Scientist: The site is an exposed loop rich in threonine, serine and charged residues, beside a few hydrophobic side chains on the loop and neighbouring helices. How can a helical binder cover such a surface without stranding polar groups away from water? The target is a Bacillales enzyme of histidine biosynthesis, 1-(5-phosphoribosyl)-5-[(5-phosphoribosylamino)methylideneamino] imidazole-4-carboxamide isomerase.

The target sequence is: MIIFPAIDIRNGKCVRLRQGDYNQETIYSNSPVEMAKEWEASGAEYLHTVDLDGAKSGESNNINIIQDVAQALSIPIQVGGGIRSLEVIDKYIQAGVSRVILGTAAITDSVFLQTAVESYAEKIAVSIDARNGFIATDGWTKNSTVEAIPFIKQLESIGVKTIIYTDILKDGMMSGPNFQELDAVQQATTMNIIASGGVTTEKDVQQLKTMNLYGAIIGKALYDGSIKLQDILEGEMDAR

The starting minibinder is: MTEEEADQAFLMIEDIELAAFGVSLYSQKLKDDGPKGAEHNIKMIIASAELLAEDVRDLKKFLEENA

The predicted pose of the binder on its target:
Amino acid sequence: MIIFPAIDIRNGKCVRLRQGDYNQETIYSNSPVEMAKEWEASGAEYLHTVDLDGAKSGESNNINIIQDVAQALSIPIQVGGGIRSLEVIDKYIQAGVSRVILGTAAITDSVFLQTAVESYAEKIAVSIDARNGFIATDGWTKNSTVEAIPFIKQLESIGVKTIIYTDILKDGMMSGPNFQELDAVQQATTMNIIASGGVTTEKDVQQLKTMNLYGAIIGKALYDGSIKLQDILEGEMDAR
Amino acid sequence: MTEEEADQAFLMIEDIELAAFGVSLYSQKLKDDGPKGAEHNIKMIIASAELLAEDVRDLKKFLEENA
């Protein structure tokens, strides 16, 4: 199982938002490149990055910062955050990003998703944010009637190879992942599943490893020291 | 309209798009699953259509209040 330390980028800095609130930001580093190198030096095999300002065009400062991160590392990175066009996808791929993560645009625009998968294949992933098994939008403001598992099966049929599954009730709660829901998702598809939300302890990581998940994103617990990256990488089995 | 109001309107449009997708998803499942899935799939089509109508009314009200 691959461990993905998370780097959230806002205004060129490594940050964490309290409960997604842009007015309650904690700055962890003034240099995303330096933070990324620290994760690589600690043994990370892949990084998860989020552009909290969103990608507006290929000329945004955050695209350049993501490029600097990708070029400074020997390990791959993935990027998400407001990616809604093929032009932006192409700019990230040309910048050296290994995987581009699509959110709401992949749910609501099937032509965009199909074209992206046809053009970039396994370099496209889809982020699925769920509340009680129902898809929520990027803003997490409202429940939908769209069940996550039927939608996941559609993504597989389109040719998507990798999904990120976030239980938004567990995200940032430091109360453990939704293991039951993750198991249901894994039983429903053969796609690579990256778990997100609620990873709090080394025991949570060990349980995710027994589930044969492709990966797990870890944010808060790594930054507050509840988990040390080197402690969870020991005895890690190779991921495909 | 302010930038903040425009951002909110786009979030409300995403809710509309997701409800419309729900109608399409469960309509296709109704065709594919046949009689054994029909009760659930019909319920989800109706729920999606009701949410779609609610979301459109909410956006209309928001735009009227911020015109």
């Amino acid at each position: 199982m691959i461990i993905f330390p998370a780097i959230d980028i806002r205004n060129g800095k490594c940050v964490r938002l309290r409960q997604g609130d842009y007015n309650q930001e904690t700055i962890y580093s003034n240099s995303p490149v330096e933070m990324a190198k620290e994760w690589e030096a600690s043994g990370a095999e892949y990084l998860h990055t989020v552009d909290l300002d969103g990608a507006k065009s290929g000329e945004s400062n955050n695209i350049n910062i993501i490029q600097d991160v990708a070029q400074a590392l020997s390990i791959p990175i993935q990027v998400g955050g407001g990616i809604r066009s093929l032009e932006v996808i192409d700019k990230y791929i040309q910048a050296g990003v290994s995987r581009v993560i699509l959110g709401t645009a992949a749910i609501t625009d099937s032509v965009f998703l199909q074209t992206a998968v046809e053009s970039y294949a396994e370099k496209i992933a889809v982020s699925i944010d769920a509340r009680n098994g129902f898809i929520a939008t990027d803003g997490w403001t409202k429940n939908s009637t769209v069940e996550a598992i039927p939608f996941i099966k559609q993504l597989e049929s389109i040719g998507v190879k990798t999904i990120i599954y976030t239980d938004i009730l567990k995200d940032g709660m430091m109360s453990g992942p939704n293991f039951q829901e993750l198991d249901a998702v894994q039983q429903a598809t053969t796609m690579n599943i990256i778990a997100s939300g609620g990873v709090t302890t080394e025991k949570d990581v060990q349980q995710l490893k027994t589930m044969n998940l492709y990966g797990a994103i870890i944010g808060k617990a790594l930054y507050d020291g509840s988990i040390k990256l080197q402690d969870i990488l020991e005895g890690e089995m190779d991921a495909r | 309209m302010t930038e903040e109001e425009a951002d909110q309107a786009f979030l409300m449009i995403e809710d509309i798009e997701l409800a419309a997708f729900g109608v399409s998803l469960y309509s296709q499942k109704l065709k594919d699953d046949g009689p054994k899935g029909a009760e659930h799939n019909i319920k989800m089509i109706i729920a999606s259509a009701e949410l779609l109508a609610e979301d459109v009314r909410d956006l209309k009200k928001f735009l009227e209040e911020n015109a």

Colleague: Every structure and binding outcome we discuss comes from computation, with no experimental measurement behind it. The binder has 67 residues, and all the target residues we mention have higher numbers. Each candidate is made from, and compared with, the working design, meaning the best so far.

Scientist: Leu11, on the binder's first helix, only grazes the target's Gly139. What happens with valine in place of Leu11?

Colleague: Predicted affinity is about the same, so leucine stays. Valine has no steady target contact, while the binder's Lys29 now meets Pro150. The original contact probably offers little to lose.

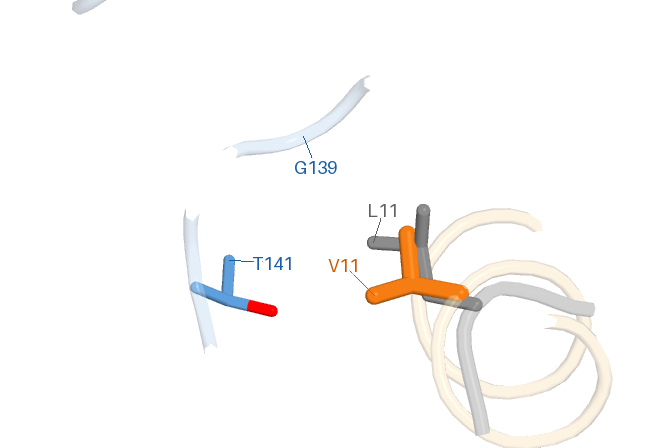
Valine (orange) in place of Leu11 (gray), with the target's Gly139 and Thr141 in blue. In every panel, a dashed line is a polar contact in that particular model; the text goes by what most predictions agree on, which may be fewer bonds.

Scientist: On that helix, Glu14 forms a salt bridge with the target's Arg84 and rests against Thr104, while Asp15 brushes Thr137 and Lys142. What about tyrosine in place of Glu14 and threonine in place of Asp15?

Colleague: That is a predicted loss, and neither is kept. The binder cannot be placed reliably on the target. Removing the salt bridge may contribute, but the two effects cannot be separated.

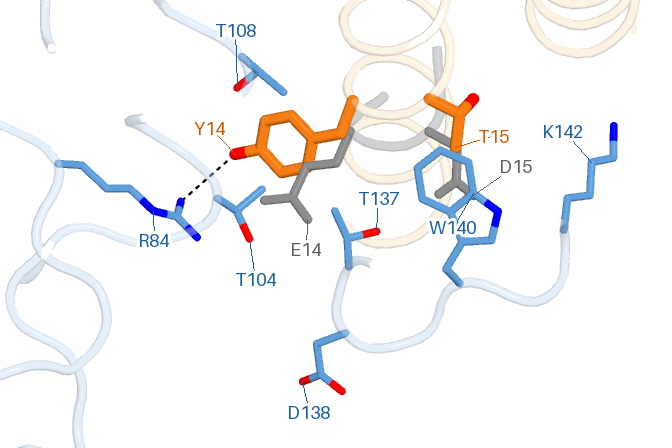
Tyrosine in place of Glu14 and threonine in place of Asp15, with target residues including Arg84, Thr104, Thr137 and Lys142.

Scientist: Asp55, on the second helix, makes a salt bridge with the target's Lys142. And with asparagine in place of Asp55?

Colleague: Predicted affinity rises, and this becomes the working design. Asn55 hydrogen-bonds to Lys142. The binder's Asp58 already pairs with that lysine, so a neutral amide may hold it with less desolvation cost and less repulsion between neighbouring acids.

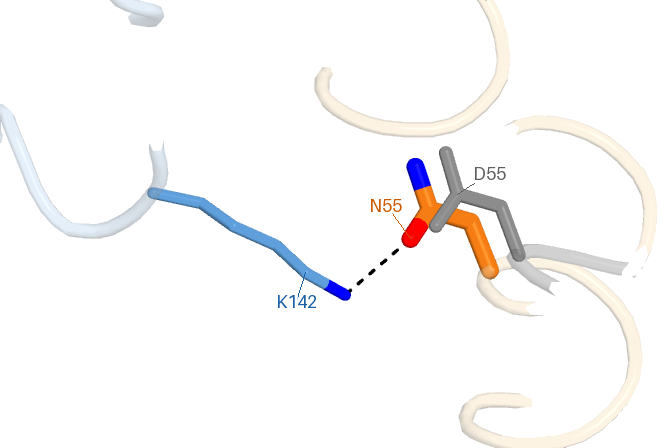
Asparagine in place of Asp55, beside the target's Lys142.

Scientist: Leu25, on the first helix, lightly touches the target's Val146, Pro150, Phe151 and Gln154. Ser48, on the second, hydrogen-bonds to Thr145. Suppose we put isoleucine in place of Leu25 and proline in place of Ser48?

Colleague: The predicted loss is large, and both are dropped. No dependable bound arrangement emerges. Proline lacks serine's hydroxyl and the backbone NH a helix uses, making it a suspect, though isoleucine may share the blame.

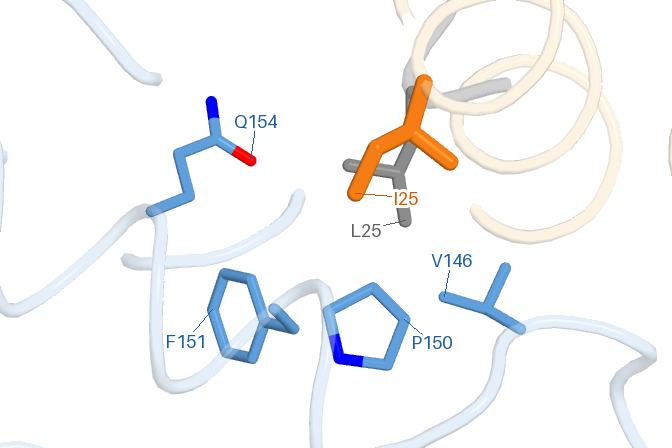
Isoleucine in place of Leu25, with the target's Val146, Pro150, Phe151 and Gln154.

Scientist: Asp15 now hydrogen-bonds to the target's Thr137 and leans on Lys142. Phe21, midway along the first helix, covers Ile107, Val146, Phe151 and Gln154. How do glutamate in place of Asp15 and methionine in place of Phe21 fare?

Colleague: Predicted binding hardly moves, so the working design stands. Glu15 makes a salt bridge with Lys142 but lacks the Thr137 bond, and Met21 keeps the hydrophobic partners without Gln154. The binder's Leu25 gains contact with Pro150, while its Leu51 leaves Ser144. These trades may cancel.

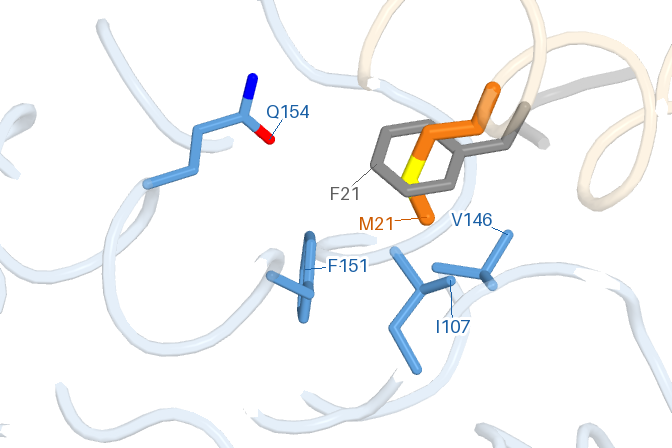
Methionine in place of Phe21, among the target's Ile107, Val146, Phe151 and Gln154.

Scientist: Asp7, early in the first helix, has no steady target contact. What if arginine in place of Asp7 accompanies methionine in place of Phe21?

Colleague: The modelled interface is about as good as before, and neither is adopted. Arg7 finds no lasting partner, and the shifts at 21, 25 and 51 recur. This suggests that the hydrophobic patch does not require an aromatic ring.

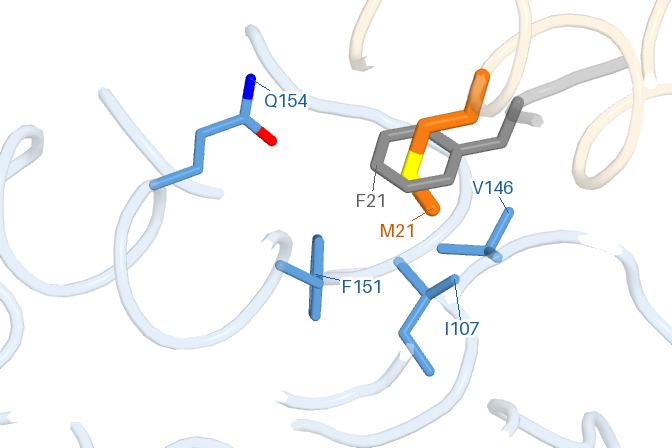
Methionine in place of Phe21 in this pairing, with the target's Ile107, Val146, Phe151 and Gln154.

Scientist: Glu14 pairs with the target's Arg84 but also lies near the like-charged Asp138. Tyr26, on the same helix, hydrogen-bonds to the backbone of Thr145 and Glu147, and both bonds to and lies against the Glu147 side chain. What about valine in place of Glu14 and glutamate in place of Tyr26?

Colleague: Predicted affinity falls sharply, and the pair is discarded. There is no trustworthy placement to inspect. Both substitutions remove polar contacts, and Glu26 might repel Glu147, but neither is isolated here.

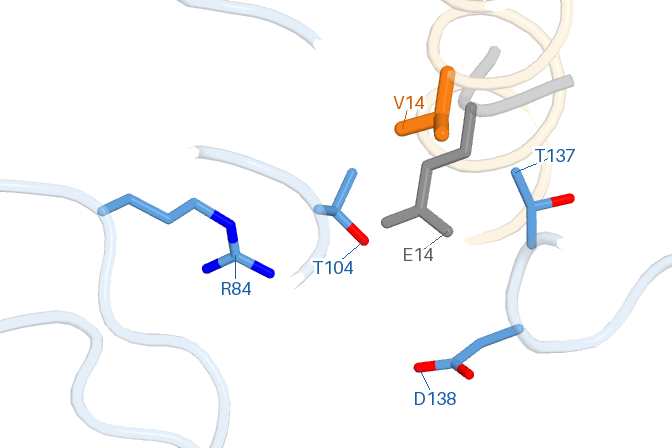
Valine in place of Glu14, with the target's Arg84, Thr104, Thr137 and Asp138.

Scientist: Lys29, late in the first helix, rests on the target's Pro150. What does leucine in place of Lys29 do?

Colleague: It is predicted to improve binding and joins the working design. Leu29 touches the same proline, so the contacts alone do not explain the gain. A nonpolar side chain may suit that ring better, and leucine favors helices.

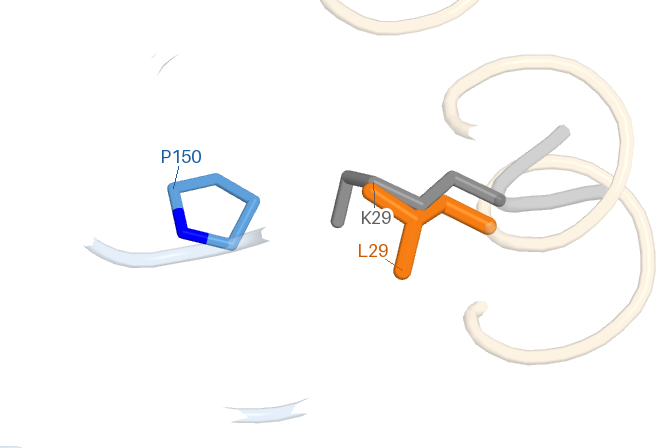
Leucine in place of Lys29, beside the target's Pro150.

Scientist: Gly22, in the first helix, just reaches the target's Val146. What follows from tryptophan in place of Gly22?

Colleague: A large predicted loss, so glycine stays. The bound position becomes uncertain. The helix probably passes too close to the target here to admit an indole ring.

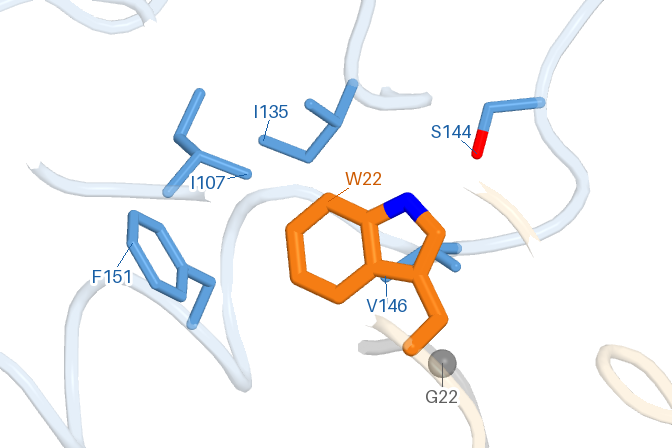
Tryptophan in place of Gly22, with the target's Ile107, Ile135, Ser144, Val146 and Phe151.

Scientist: A turn earlier, Leu18 nestles against the target's Ile135, Thr137, Ser144 and Val146. How about lysine in place of Leu18?

Colleague: The modelled interface deteriorates, and leucine is retained. Lys18 instead contacts Ile107 and hydrogen-bonds to the Ala136 backbone. The binder's Phe21 gains Gln154, but its Asp15 loses the Thr137 bond. The new contacts probably cannot repay lost packing and a partly buried charge.

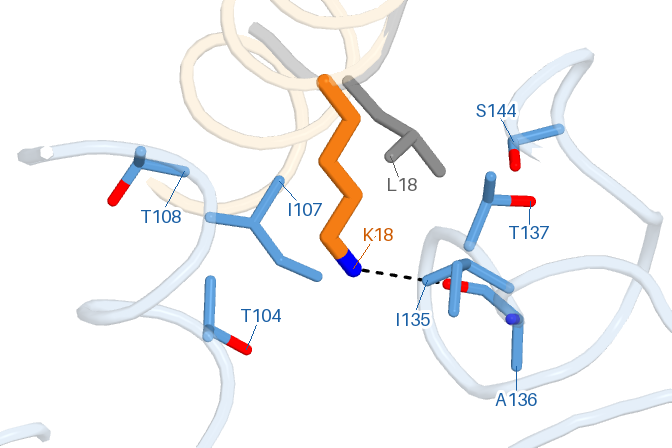
Lysine in place of Leu18, with target residues including Ile107, Ile135, Ala136 and Thr137.

Scientist: Next door, Glu17 lies against the target's Thr108. And glutamine in place of Glu17?

Colleague: Predicted affinity is essentially level, so glutamate remains. Gln17 makes the same contact, suggesting that the charge matters little there.

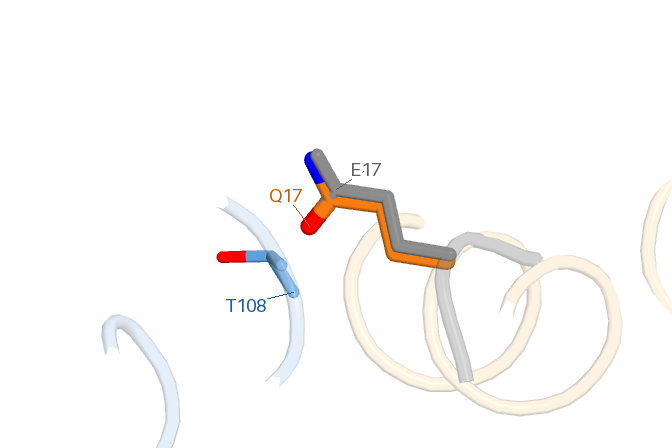
Glutamine in place of Glu17, beside the target's Thr108.

Scientist: On the second helix, His40 hydrogen-bonds to the target's Glu147 and Leu51 touches Ser144. What about asparagine in place of His40 with phenylalanine in place of Leu51?

Colleague: Together they are predicted to impair binding and are set aside. Phe51 spreads over Lys142, Ser144 and Thr145, while Asn40 has no steady partner. The lost hydrogen bond may outweigh the broader packing, or the ring may fit this polar stretch poorly.

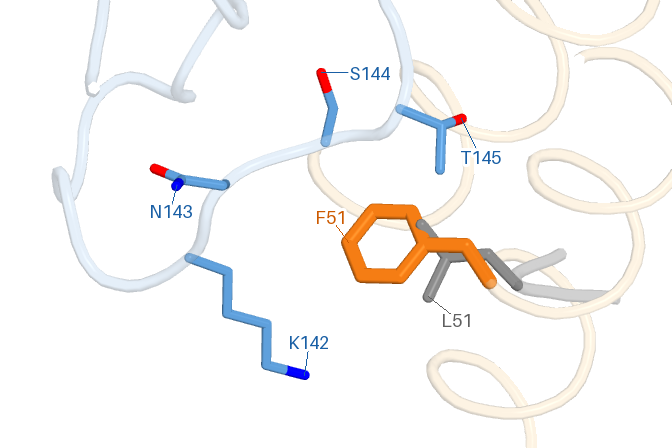
Phenylalanine in place of Leu51, along the target's Lys142, Asn143, Ser144 and Thr145.

Scientist: Glu5, near the binder's amino terminus, makes no lasting target contact, and Phe21 currently sits on Ile107, Val146 and Phe151. What happens with alanine in place of Glu5 and valine in place of Phe21?

Colleague: The modelled interface improves, and both enter the working design. Ala5 has no steady contact either, while Val21 meets Thr108, Val146 and Phe151. The binder's Glu14 gains packing against Thr137 and Asp138, and its Leu18 against Ala136. A smaller residue at 21 may let the helix settle closer, although alanine could also help by stabilizing it.

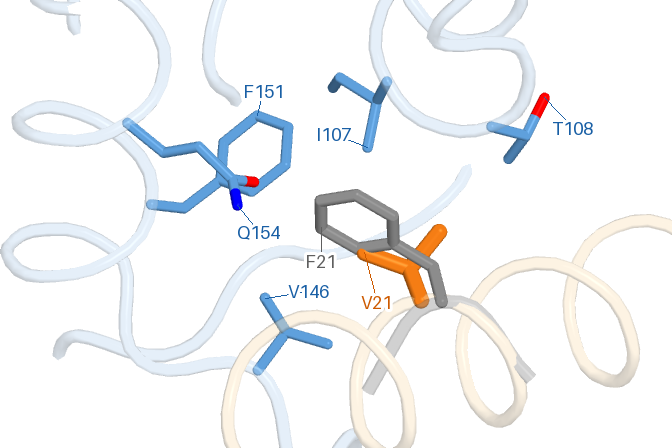
Valine in place of Phe21, with the target's Ile107, Thr108, Val146, Phe151 and Gln154.

Scientist: Leu29 now only skims the target's Pro150. What about proline in place of Leu29?

Colleague: Predicted affinity falls, so leucine stays. Pro29 has no stable contact, and the binder's Leu18, Val21 and Tyr26 lose packing against Ala136, Thr108 and Thr145, respectively. Such distant effects suggest that proline distorts the helix.

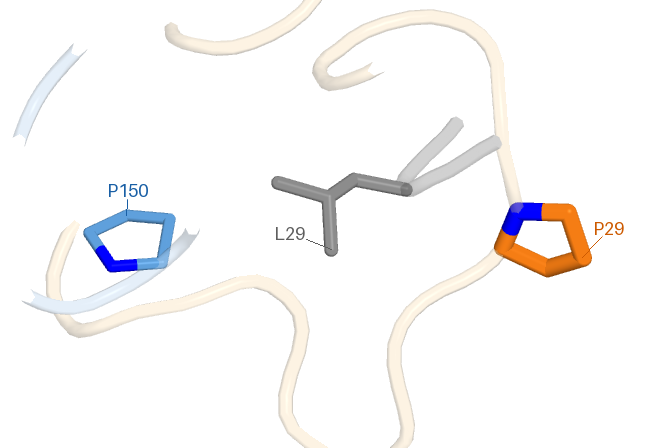
Proline in place of Leu29, near the target's Pro150.

Scientist: Leu25 now lies against the target's Pro150, Phe151 and Gln154. How does isoleucine in place of Leu25 fare alone?

Colleague: This candidate shows a predicted loss and is not kept. Ile25 holds Pro150 and Phe151 but misses Gln154, while Val21 loses packing with Thr108 and Tyr26 with Thr145. Branching nearer the backbone probably alters the fit despite the unchanged size.

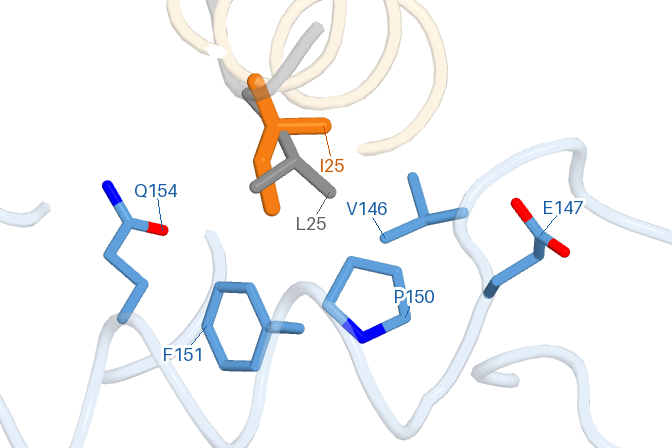
Isoleucine in place of Leu25, with the target's Val146, Glu147, Pro150, Phe151 and Gln154.

Scientist: With Glu17 still on the target's Thr108 and Leu25 on that same patch, what about leucine in place of Glu17 and tyrosine in place of Leu25?

Colleague: The modelled interface deteriorates badly, and neither carries forward. Leu17 keeps Thr108. Tyr25 keeps leucine's partners and adds hydrogen bonds to the Pro150 and Phe151 backbone, yet the binder's Leu11 and Glu14 lose packing with Asp138, and Val21 with Val146. The larger ring may lever the helix away, though Leu17 could contribute.

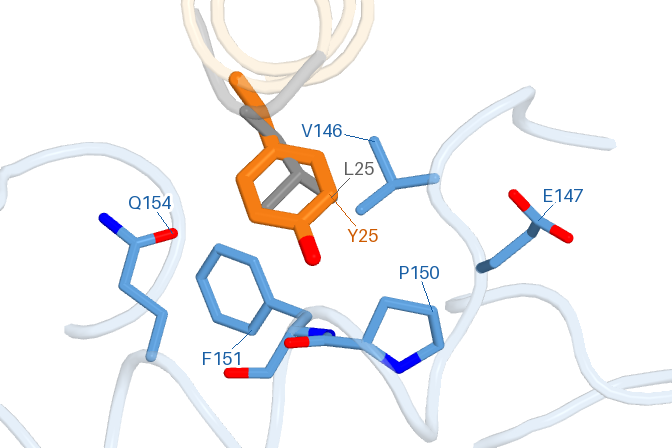
Tyrosine in place of Leu25, with the target's Val146, Glu147, Pro150, Phe151 and Gln154.

Scientist: Tyr26 lies across the target's Thr145 and Glu147, bonding to their backbone and to the glutamate side chain. What does arginine in place of Tyr26 do?

Colleague: It is predicted to impair binding severely, so tyrosine remains. Arg26 forms a salt bridge with Glu147, but the backbone bonds and ring packing disappear. The binder's His40 also loses Glu147, and its Leu18 loses Ala136. An ion pair apparently cannot replace that network.

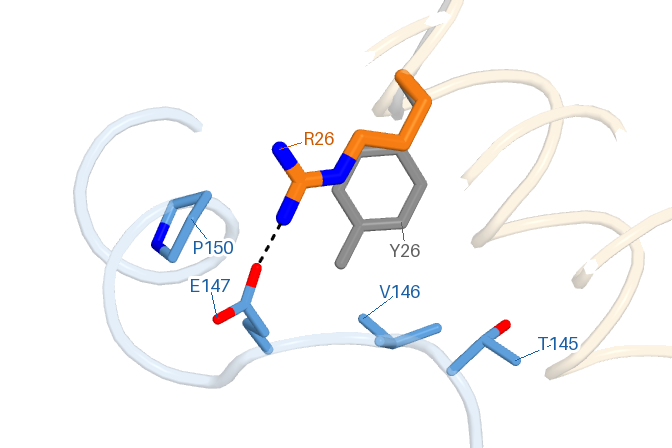
Arginine in place of Tyr26, with the target's Thr145, Val146, Glu147 and Pro150.

Scientist: Which candidate ranks highest overall?

Colleague: The one carrying Ala5, Val21, Leu29 and Asn55. It shows a large predicted gain over the start, and its interface is modelled with confidence.

Its sequence is: MTEEAADQAFLMIEDIELAAVGVSLYSQLLKDDGPKGAEHNIKMIIASAELLAENVRDLKKFLEENA

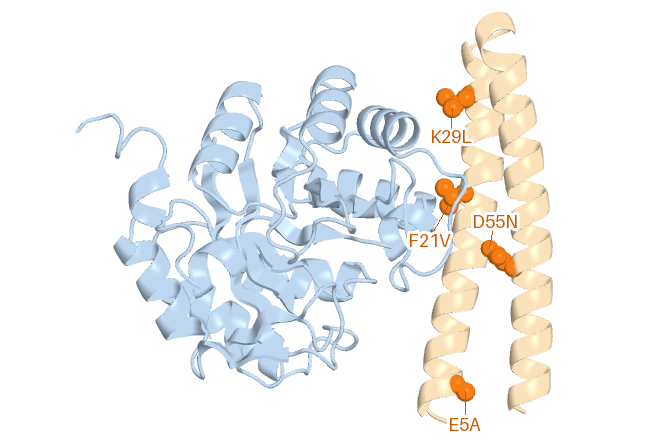
The whole final complex, with the target pale blue, the binder pale orange and side chains that differ from the start as orange spheres.

Scientist: So what does this target want from a binder?

Colleague: The predictions favor a first helix with a closely fitted nonpolar face: leucine at 18 against the target's Ile135 and Val146, a hydrophobic residue at 21, glycine at 22, and leucine at 25 against Pro150 and Phe151. Position 21 accepts several shapes, with valine in the best combination, and leucine is preferred at 29. Tyr26 appears to anchor the loop at Thr145 and Glu147.

Around that core, they favor polar partners for the loop: the binder's Glu14 and Asp15 near Thr137 and Asp138, His40 for Glu147, Ser48 for Thr145, and neutral Asn55 beside charged Asp58 for Lys142. Of these, only position 55 is examined alone.

They disfavor proline within the helices, bulk at 22, lysine at 18, isoleucine and perhaps a larger ring at 25, and charged replacements for Tyr26. A new hydrogen bond or salt bridge is not expected to pay if it costs the surrounding fit.